# Substitutions in a minibinder against a Terrabacteria acyltransferase

Target, an acyltransferase from the Terrabacteria group (possibly a single domain): MSEAIISNLAADPDAIVVGQNSHIRGQLLTYGHGGQITIGDWCYVGARSELWSMESISIGDRVLIAHDVNIHDGTAHSRVAAERHRHFRHIVERGHPTTAKQLPGVFSSAIVIEDDVWISFGVTILKGVTIGQGSIIAAGSVVTKDVPPQTLYRCQISPILTPLSAVLQPGQLT

Starting minibinder, 66 residues: SEEEEAILEMLAEFAYELKDVRREESGEEGEAIASMLEADMDRIKDRLREEFGFTDEELEETVRRV

Here is the predicted structure of the unmutated complex.
């Protein structure tokens, strides 16, 4: 698979707009209940990257997005179990919701990625984030806060290492 | 520095993307994407030369390792 996957669930012809000389190898999706994706000129979106919008994702010009990046401007499901079940049941019985009122406990907030931003692979950008112009998002980062212009954003990851011998009774390893 | 390392990682990443595009994409569209990625890599290299004093040999070694 070498071409962009466009999923405009509301069938709104203006929901997804891509500028000149931009190349998308990933997925652009807008939900049935809303969403807008605007990508400026001279942008690249790598393979398997997902831009999923239920409110708004705005990407400026000359933005470089590598492979396996996730940019989602909403929470997929409610934190309340009953609401999650109702959402699932609605999909099964009636198809995807067409209004935000059918989705209690699902929140969205616009994402803005300004000009000349570089986003390395494996990055996740959460709802409501603005990434200022010319900033660099290091590989594997989870972006949960606004990034000022001309800033390197890098997550510190601290692994937790638990030896299997520490969780097994003697004899279970042999 | 952390900034220097991050920019080197971006160069390596786009070298990887270029290889992937050349393997996966064909025709005029594939060439257009490859040309764009080559231009992007040149901008990254320029920044490494100008801001951090990298030599062409160091930059090409980074690309070659991918």
């Amino acid at each position: 698979m070498s071409e962009a996957i466009i999923s405009n669930l509301a069938a709104d012809p203006d929901a997804i707009v891509v500028g000149q000389n931009s190349h998308i190898r990933g997925q652009l999706l807008t939900y049935g209940h809303g969403g807008q994706i605007t990508i400026g000129d001279w942008c690249y979106v790598g393979a398997r990257s997902e831009l999923w919008s239920m409110e708004s994702i705005s990407i400026g010009d000359r933005v470089l997005i590598a492979h396996d990046v996730n940019i989602h401007d909403g929470t997929a499901h409610s934190r309340v179990a009953a609401e999650r079940h109702r959402h699932f049941r609605h999909i099964v019985e009636r198809g995807h919701p067409t209004t935000a009122k059918q989705l209690p406990g699902v929140f969205s907030s616009a994402i803005v990625i300004e000009d000349d931003v570089w986003i390395s692979f494996g990055v996740t950008i959460l709802k409501g984030v603005t990434i200022g112009q010319g900033s660099i998002i290091a590989a594997g980062s989870v972006v949960t806060k606004d990034v000022p212009p001309q800033t390197l954003y890098r997550c510190q990851i601290s692994p937790i290492l638990t030896p299997l011998s520490a969780v097994l009774q003697p004899g279970q390893l042999t | 520095s952390e900034e220097e390392e991050a920019i080197l990682e971006m160069l390596a990443e786009f070298a990887y993307e270029l290889k992937d595009v050349r393997r996966e994409e064909s025709g005029e569209e594939g060439e257009a994407i490859a040309s764009m990625l080559e231009a992007d890599m040149d901008r990254i290299k320029d920044r490494l030369r100008e801001e951090f004093g990298f030599t062409d040999e160091e930059l090409e070694e980074t690309v070659r390792r991918v």

The site was formed by target loops, against which the binder laid two helices. Binder Ala6, Ile7, Met10, Phe14 and Ile44 covered a largely hydrophobic patch that included target Leu64, Trp118, Ile136 and Leu152. Binder Glu17, Asp20 and Glu25 formed salt bridges with target Arg25, while binder Ile33, Met36 and Leu37 met an aromatic surface made of target His23, Trp42 and Tyr44.

All structures and binding effects described here were computed, and none was measured. Each mutant was made from the running best and compared with it.

## 1. E2F/E29P/A32L

On this prediction, E2F/E29P/A32L would make binding weaker. Binder Glu2 had only grazed target Leu152 and Arg154, binder Ala32 had brushed target His23, and binder Glu29 had lain near the like-charged target Glu3. The mutant could not be placed reliably, so its contacts were unknown. Proline may have disturbed helix 2, but its effect was not isolated. The starting design was kept.

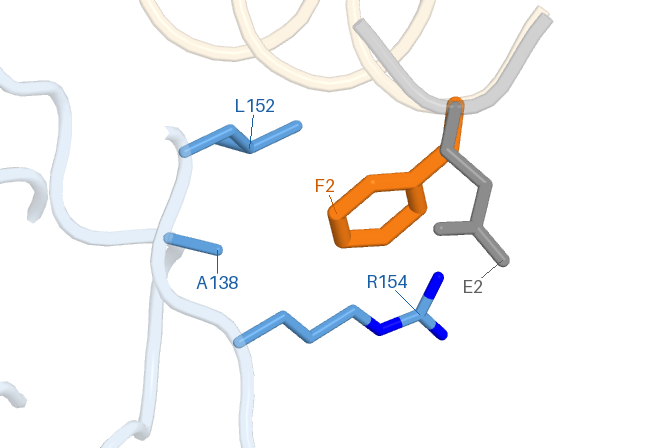
E2F is shown beside target Ala138, Leu152 and Arg154, with the old side chain gray, the new one orange and target residues blue. Here and below, any dashes link polar atoms that lie close in one sampled model; the text counts only contacts that most of the models share.

## 2. L37F

Predicted binding to the target after L37F was reduced. Binder Leu37, in helix 2, had rested against target Tyr44, and no dependable arrangement emerged with phenylalanine. The larger, stiffer ring may have fitted poorly there, and leucine was retained.

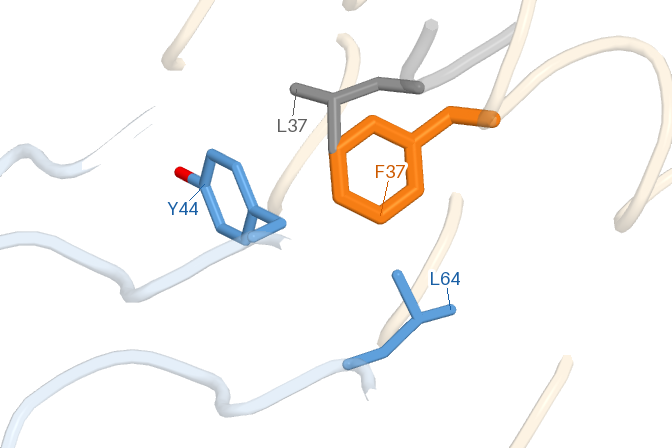
L37F is shown with target Tyr44 and Leu64.

## 3. M10L

One substitution was made in the binder: M10L. The predicted outcome for binding was essentially no change. Binder Met10, in helix 1, had lain against target Trp118, Ile119 and Ser120. Leucine preserved the hydrophobic character, but the modelled complex was too uncertain to show whether those contacts survived. It was not adopted.

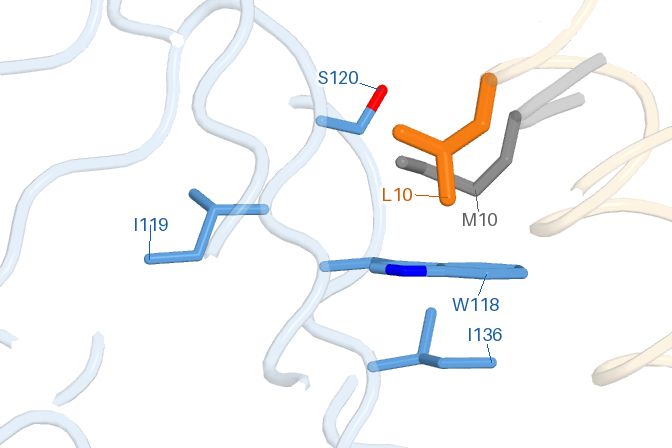
M10L is shown with target Trp118, Ile119, Ser120 and Ile136.

## 4. M10L/E24W

As modelled, M10L/E24W would weaken binding. Binder Glu24, at the end of helix 1, had made only marginal contact with target Ser2 and Arg25, and the mutant's position on the target was unresolved. Because M10L alone had been about neutral, the bulky tryptophan was the likelier cause. The starting design remained the running best.

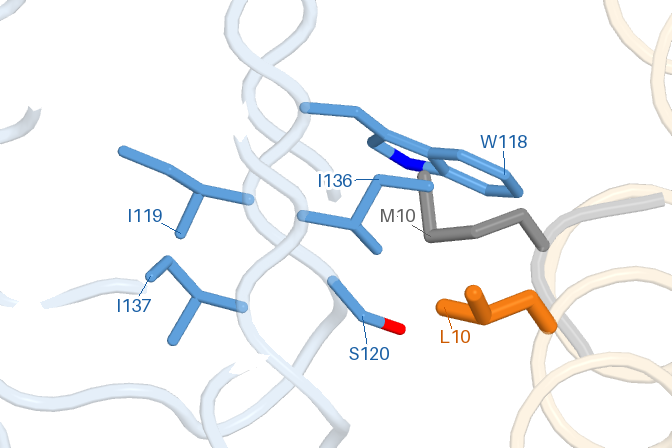
M10L is shown with target Trp118, Ile119, Ser120, Ile136 and Ile137.

## 5. M10I/E13A/M36F

Computed binding after M10I/E13A/M36F was greatly improved. Binder Ile10 stayed against target Trp118 and Ser120 and exchanged target Ile119 for Ile136. In helix 2, binder Phe36 met target His23, Trp42, Cys43 and Tyr44, as methionine had. Binder Ala13 only skimmed the surface, whereas glutamate had touched target Ala66 and Phe121 and hydrogen-bonded to target His67. Elsewhere, binder Phe14 gained target Ile65, and binder Glu25 lost its hydrogen bond to target Ser2.

A branched side chain in the hydrophobic patch and a ring among aromatic neighbours plausibly improved the fit, though no substitution could be credited alone. All three were carried forward.

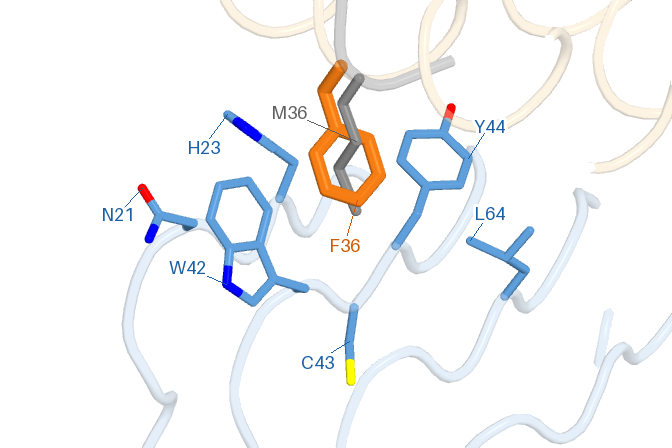
M36F is shown with target Asn21, His23, Trp42, Cys43, Tyr44 and Leu64.

## 6. E17Y/I44V

The binder received E17Y/I44V. The predicted outcome was a steep decline in binding. Binder Glu17, in helix 1, had formed a salt bridge with target Arg25 and hydrogen bonds with target Tyr44 and His67, including the latter's backbone. Binder Ile44 had leaned on target Trp118. No trustworthy complex was obtained, but tyrosine lacks the charge for that salt bridge and valine has less reach than isoleucine, so either could have contributed. Both were dropped.

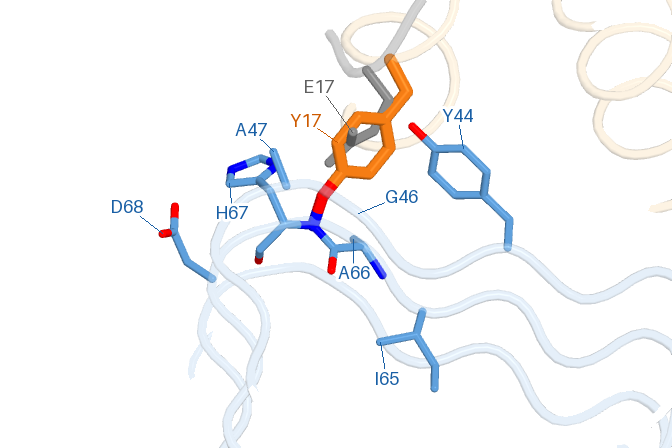
E17Y is shown with target residues including Tyr44, Ala66 and His67.

## 7. E9S/I44N

On this prediction, E9S/I44N would make binding weaker. Binder position 9 remained peripheral, with serine brushing only target Ser120. Binder Asn44 still met target Trp118, but a polar amide probably suited the indole less well than isoleucine had. Binder Ile7 also lost target Ile136. New salt bridges from binder Glu2 and Glu3 to target Arg154 apparently did not compensate, and the mutant was set aside.

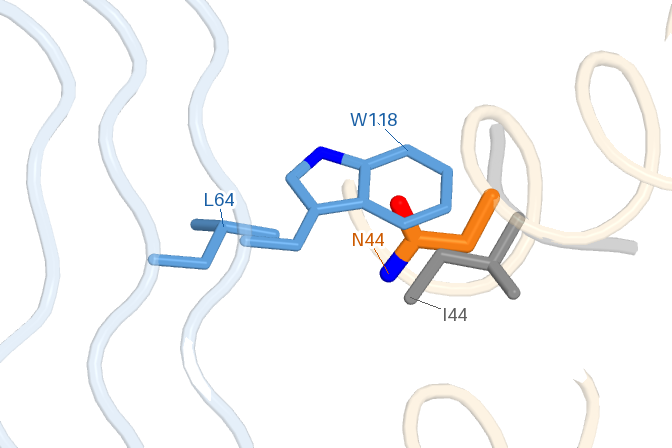
I44N is shown with target Leu64 and Trp118.

## 8. A12R/A39E

Binding to the target after A12R/A39E was predicted to improve. Neither binder position, 12 in helix 1 or 39 in helix 2, touched the target consistently before or after, so the contacts did not explain the gain. The mutant became the running best.

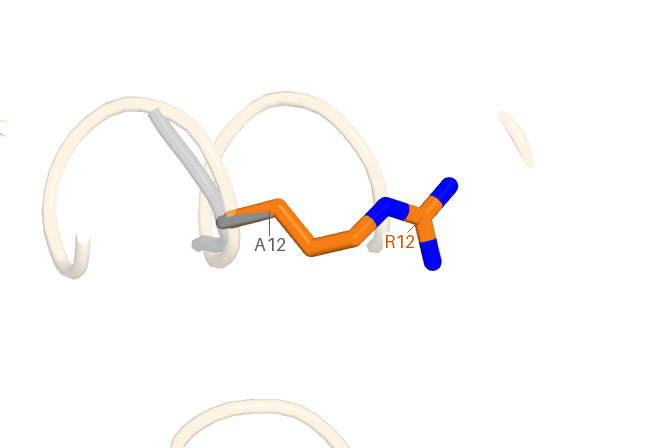
A12R is shown with no target residue close enough to be drawn.

## 9. E2D/E29R

Two substitutions were made: E2D/E29R. The computed outcome for binding was a large improvement. Binder Asp2 lay against target Arg154 and formed a salt bridge with it, where glutamate had made only glancing contact. Binder Glu29 had touched target Met1 and sat near target Glu3; arginine instead contacted target Ser2 and Glu3 and hydrogen-bonded to the backbone of target Ile24. Binder Ile33 also gained target Tyr44. Better charge matching at both positions was a reasonable explanation, although their shares were not separated. Both were kept.

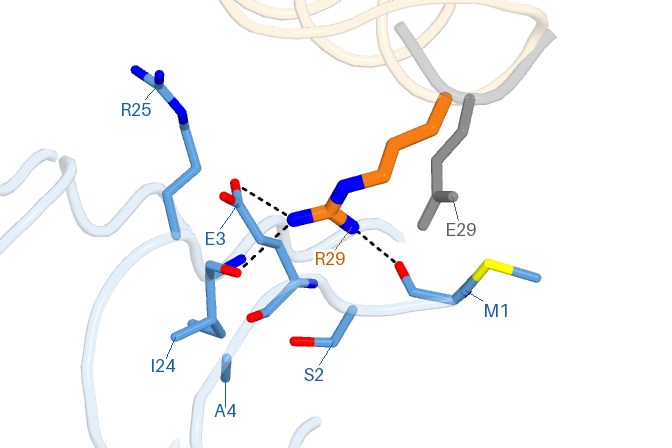
E29R is shown with target Met1, Ser2, Glu3, Ala4, Ile24 and Arg25.

## 10. A6G/I10L

As modelled, A6G/I10L would make binding much weaker. Without the alanine methyl group, binder Gly6 scarcely reached target Leu152. Binder Leu10 kept target Trp118 and Ser120 but lost Ile136, and binder Asp2 no longer packed against target Arg154. Thinner hydrophobic packing, perhaps compounded by glycine loosening helix 1, could account for the result. The running best stood.

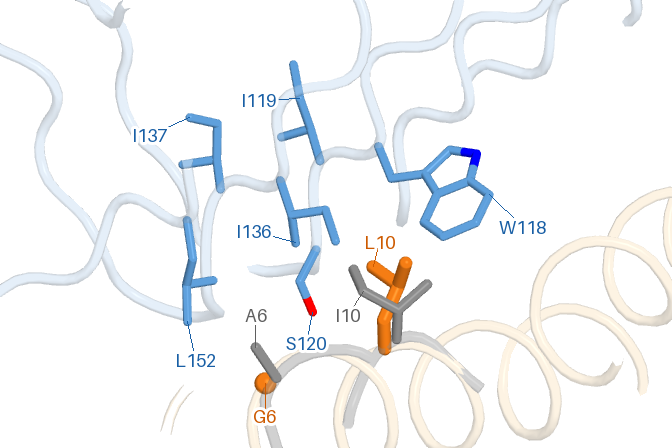
I10L and A6G are shown with target residues including Trp118, Ser120, Ile136 and Leu152.

## 11. E25K/A32L/I33V

Predicted binding after E25K/A32L/I33V was sharply reduced. In the binder's loop, Lys25 formed a salt bridge with target Glu3 in place of glutamate's bridge to target Arg25. Binder Leu32 found no steady partner, and the shorter binder Val33 kept target Arg25 but lost His23 and Tyr44.

Binder Ala6, Ile10 and Phe14 also lost target Leu152, Ile136 and Ile65, respectively, while binder Glu17 gained target Gly46 and Ala47 and binder Ile44 gained target Leu64. These scattered changes suggested a shift in how the binder sat. None of the substitutions was retained.

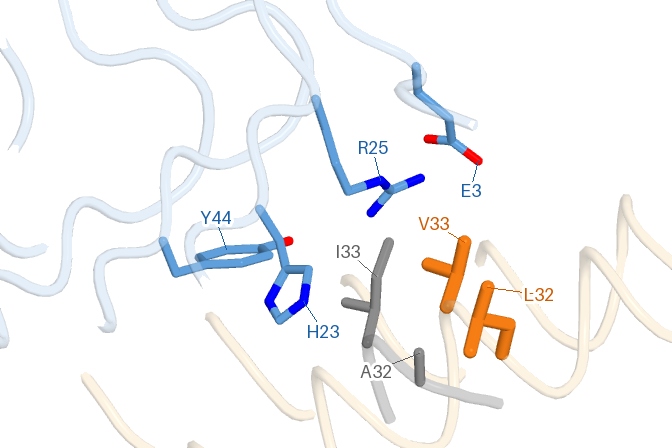
I33V and A32L are shown with target Glu3, His23, Arg25 and Tyr44.

## 12. F14Y/E17P

Helix 1 received F14Y/E17P. The predicted outcome for binding was a large decline. Binder Phe14 had nestled among target Tyr44, Leu64, Ile65 and Ala66, beside the polar network of binder Glu17. The mutant could not be positioned with confidence. Proline removed the carboxylate and probably distorted the helix, while tyrosine may have pushed a hydroxyl into nonpolar surroundings. The pair was discarded.

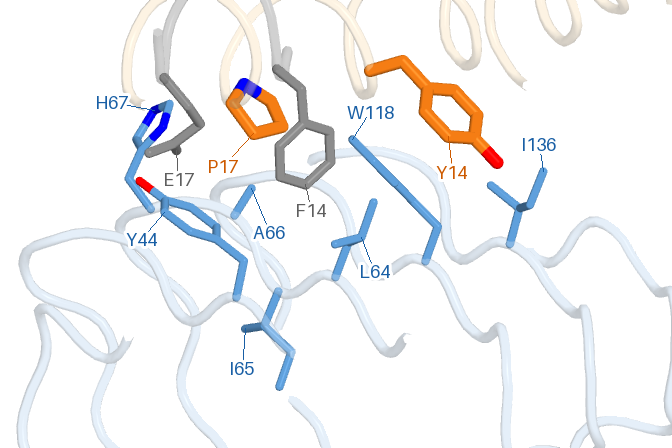
E17P and F14Y are shown with target residues including Tyr44, Leu64, Ile65, Ala66 and His67.

## 13. E25R/R29E/E50K

On this prediction, E25R/R29E/E50K would make binding far weaker. Binder Arg25 paired with target Glu3, replacing the salt bridge to target Arg25. Binder Glu29 hydrogen-bonded to target Ser2 but lacked arginine's contacts with target Glu3 and the Ile24 backbone. Binder position 50 stayed off the interface. Binder Ile10, Phe14 and Glu17 lost target Ile136, Ile65 and Ala66, respectively, although the last gained a hydrogen bond to the backbone of target Ala47. The charges at binder positions 25 and 29 seemed not to be interchangeable, and the running best was unchanged.

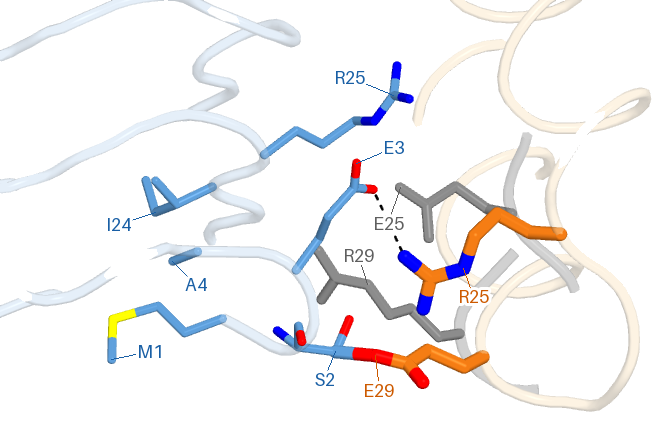
R29E and E25R are shown with target residues including Ser2, Glu3, Ile24 and Arg25.

## 14. D40A

Modelled binding to the target after D40A was improved. Binder position 40, in helix 2, touched target Leu64 with either side chain, and binder Arg29 lost its contact with target Ser2. The gain plausibly came from no longer pressing a carboxylate against a hydrophobic residue, or from alanine's greater preference for helices. D40A was carried forward.

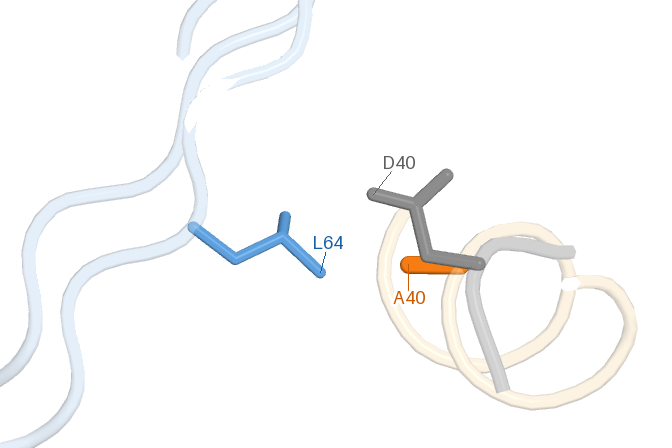
D40A is shown with target Leu64.

## 15. I10E/F14L

The binder was altered by I10E/F14L. The expected outcome for binding was a severe decline. Binder Glu10 hydrogen-bonded to target Trp118 and Ser120 and still touched Ile136. Binder Leu14 met target Trp118 instead of the surface around target Leu64 that phenylalanine had covered. Binder Ile7 lost target Ile136, and binder Ile44 and Arg47 lost target Trp118. The new hydrogen bonds probably could not repay a charge in the hydrophobic patch together with the loss of the ring. Neither substitution was kept.

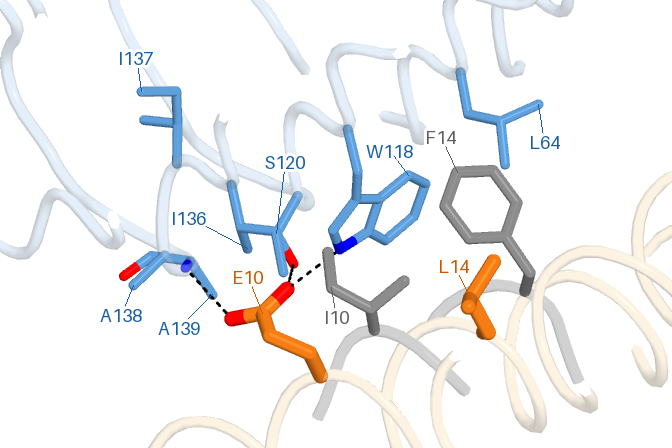
I10E and F14L are shown with target residues including Leu64, Trp118, Ser120 and Ile136.

## 16. L37F/E39D

As computed, L37F/E39D would weaken binding greatly. Binder Phe37 contacted target Tyr44 as leucine had, and binder Asp39 gave up a faint contact with target Trp42. Binder Ala13 gained target Phe121, and binder Glu25 and Arg29 gained target Ser2, so the contacts offered little explanation. The decline with L37F alone in mutant 2 suggested that the ring was again unfavorable. The mutant was not adopted.

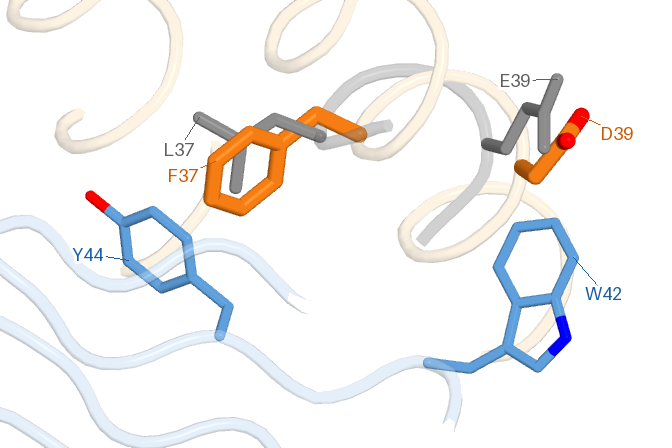
L37F and E39D are shown with target Trp42 and Tyr44.

## The final design and what the target wants

The overall best was mutant 14, which carried E2D/M10I/A12R/E13A/E29R/M36F/A39E/D40A. It was predicted to bind far better than the starting design, and its interface was modelled with confidence.

Final sequence: SDEEEAILEILRAFAYELKDVRREESGERGEAIASFLEEAMDRIKDRLREEFGFTDEELEETVRRV

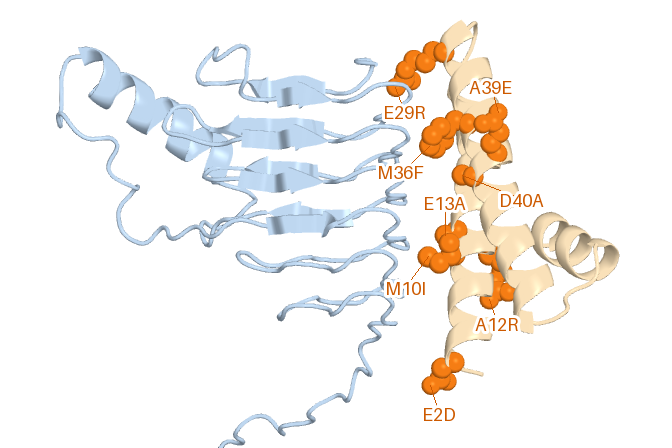
The whole final complex is shown with the target pale blue, the binder pale orange and the side chains that differ from the start as orange spheres.

The predictions favored a closely fitted hydrophobic face. In binder helix 1, this meant Ala6 against target Leu152, isoleucines at 7 and 10 over the patch around target Trp118 and Ile136, and Phe14 beside target Leu64. In binder helix 2, it meant Ile33, an aromatic Phe36 and an aliphatic Leu37 on the surface around target His23 and Tyr44, a small nonpolar Ala40 against target Leu64, and Ile44 against target Trp118.

Around that face, they favored matched charges: binder Glu17, Asp20 and Glu25 at target Arg25, binder Asp2 at target Arg154, and binder Arg29 near target Glu3. Binder Glu17 also supplied hydrogen bonds to target Tyr44 and His67.

They disfavored binders with proline or glycine introduced into the helices, polar side chains at 10 or 44, replacements for Phe14 or Glu17, a positive charge at 25, or added bulk at 24 or 37. Apart from the preferences for Leu37 and Ala40, these lessons rested on modelled contacts and combined substitutions, so the contribution of each position remained an inference.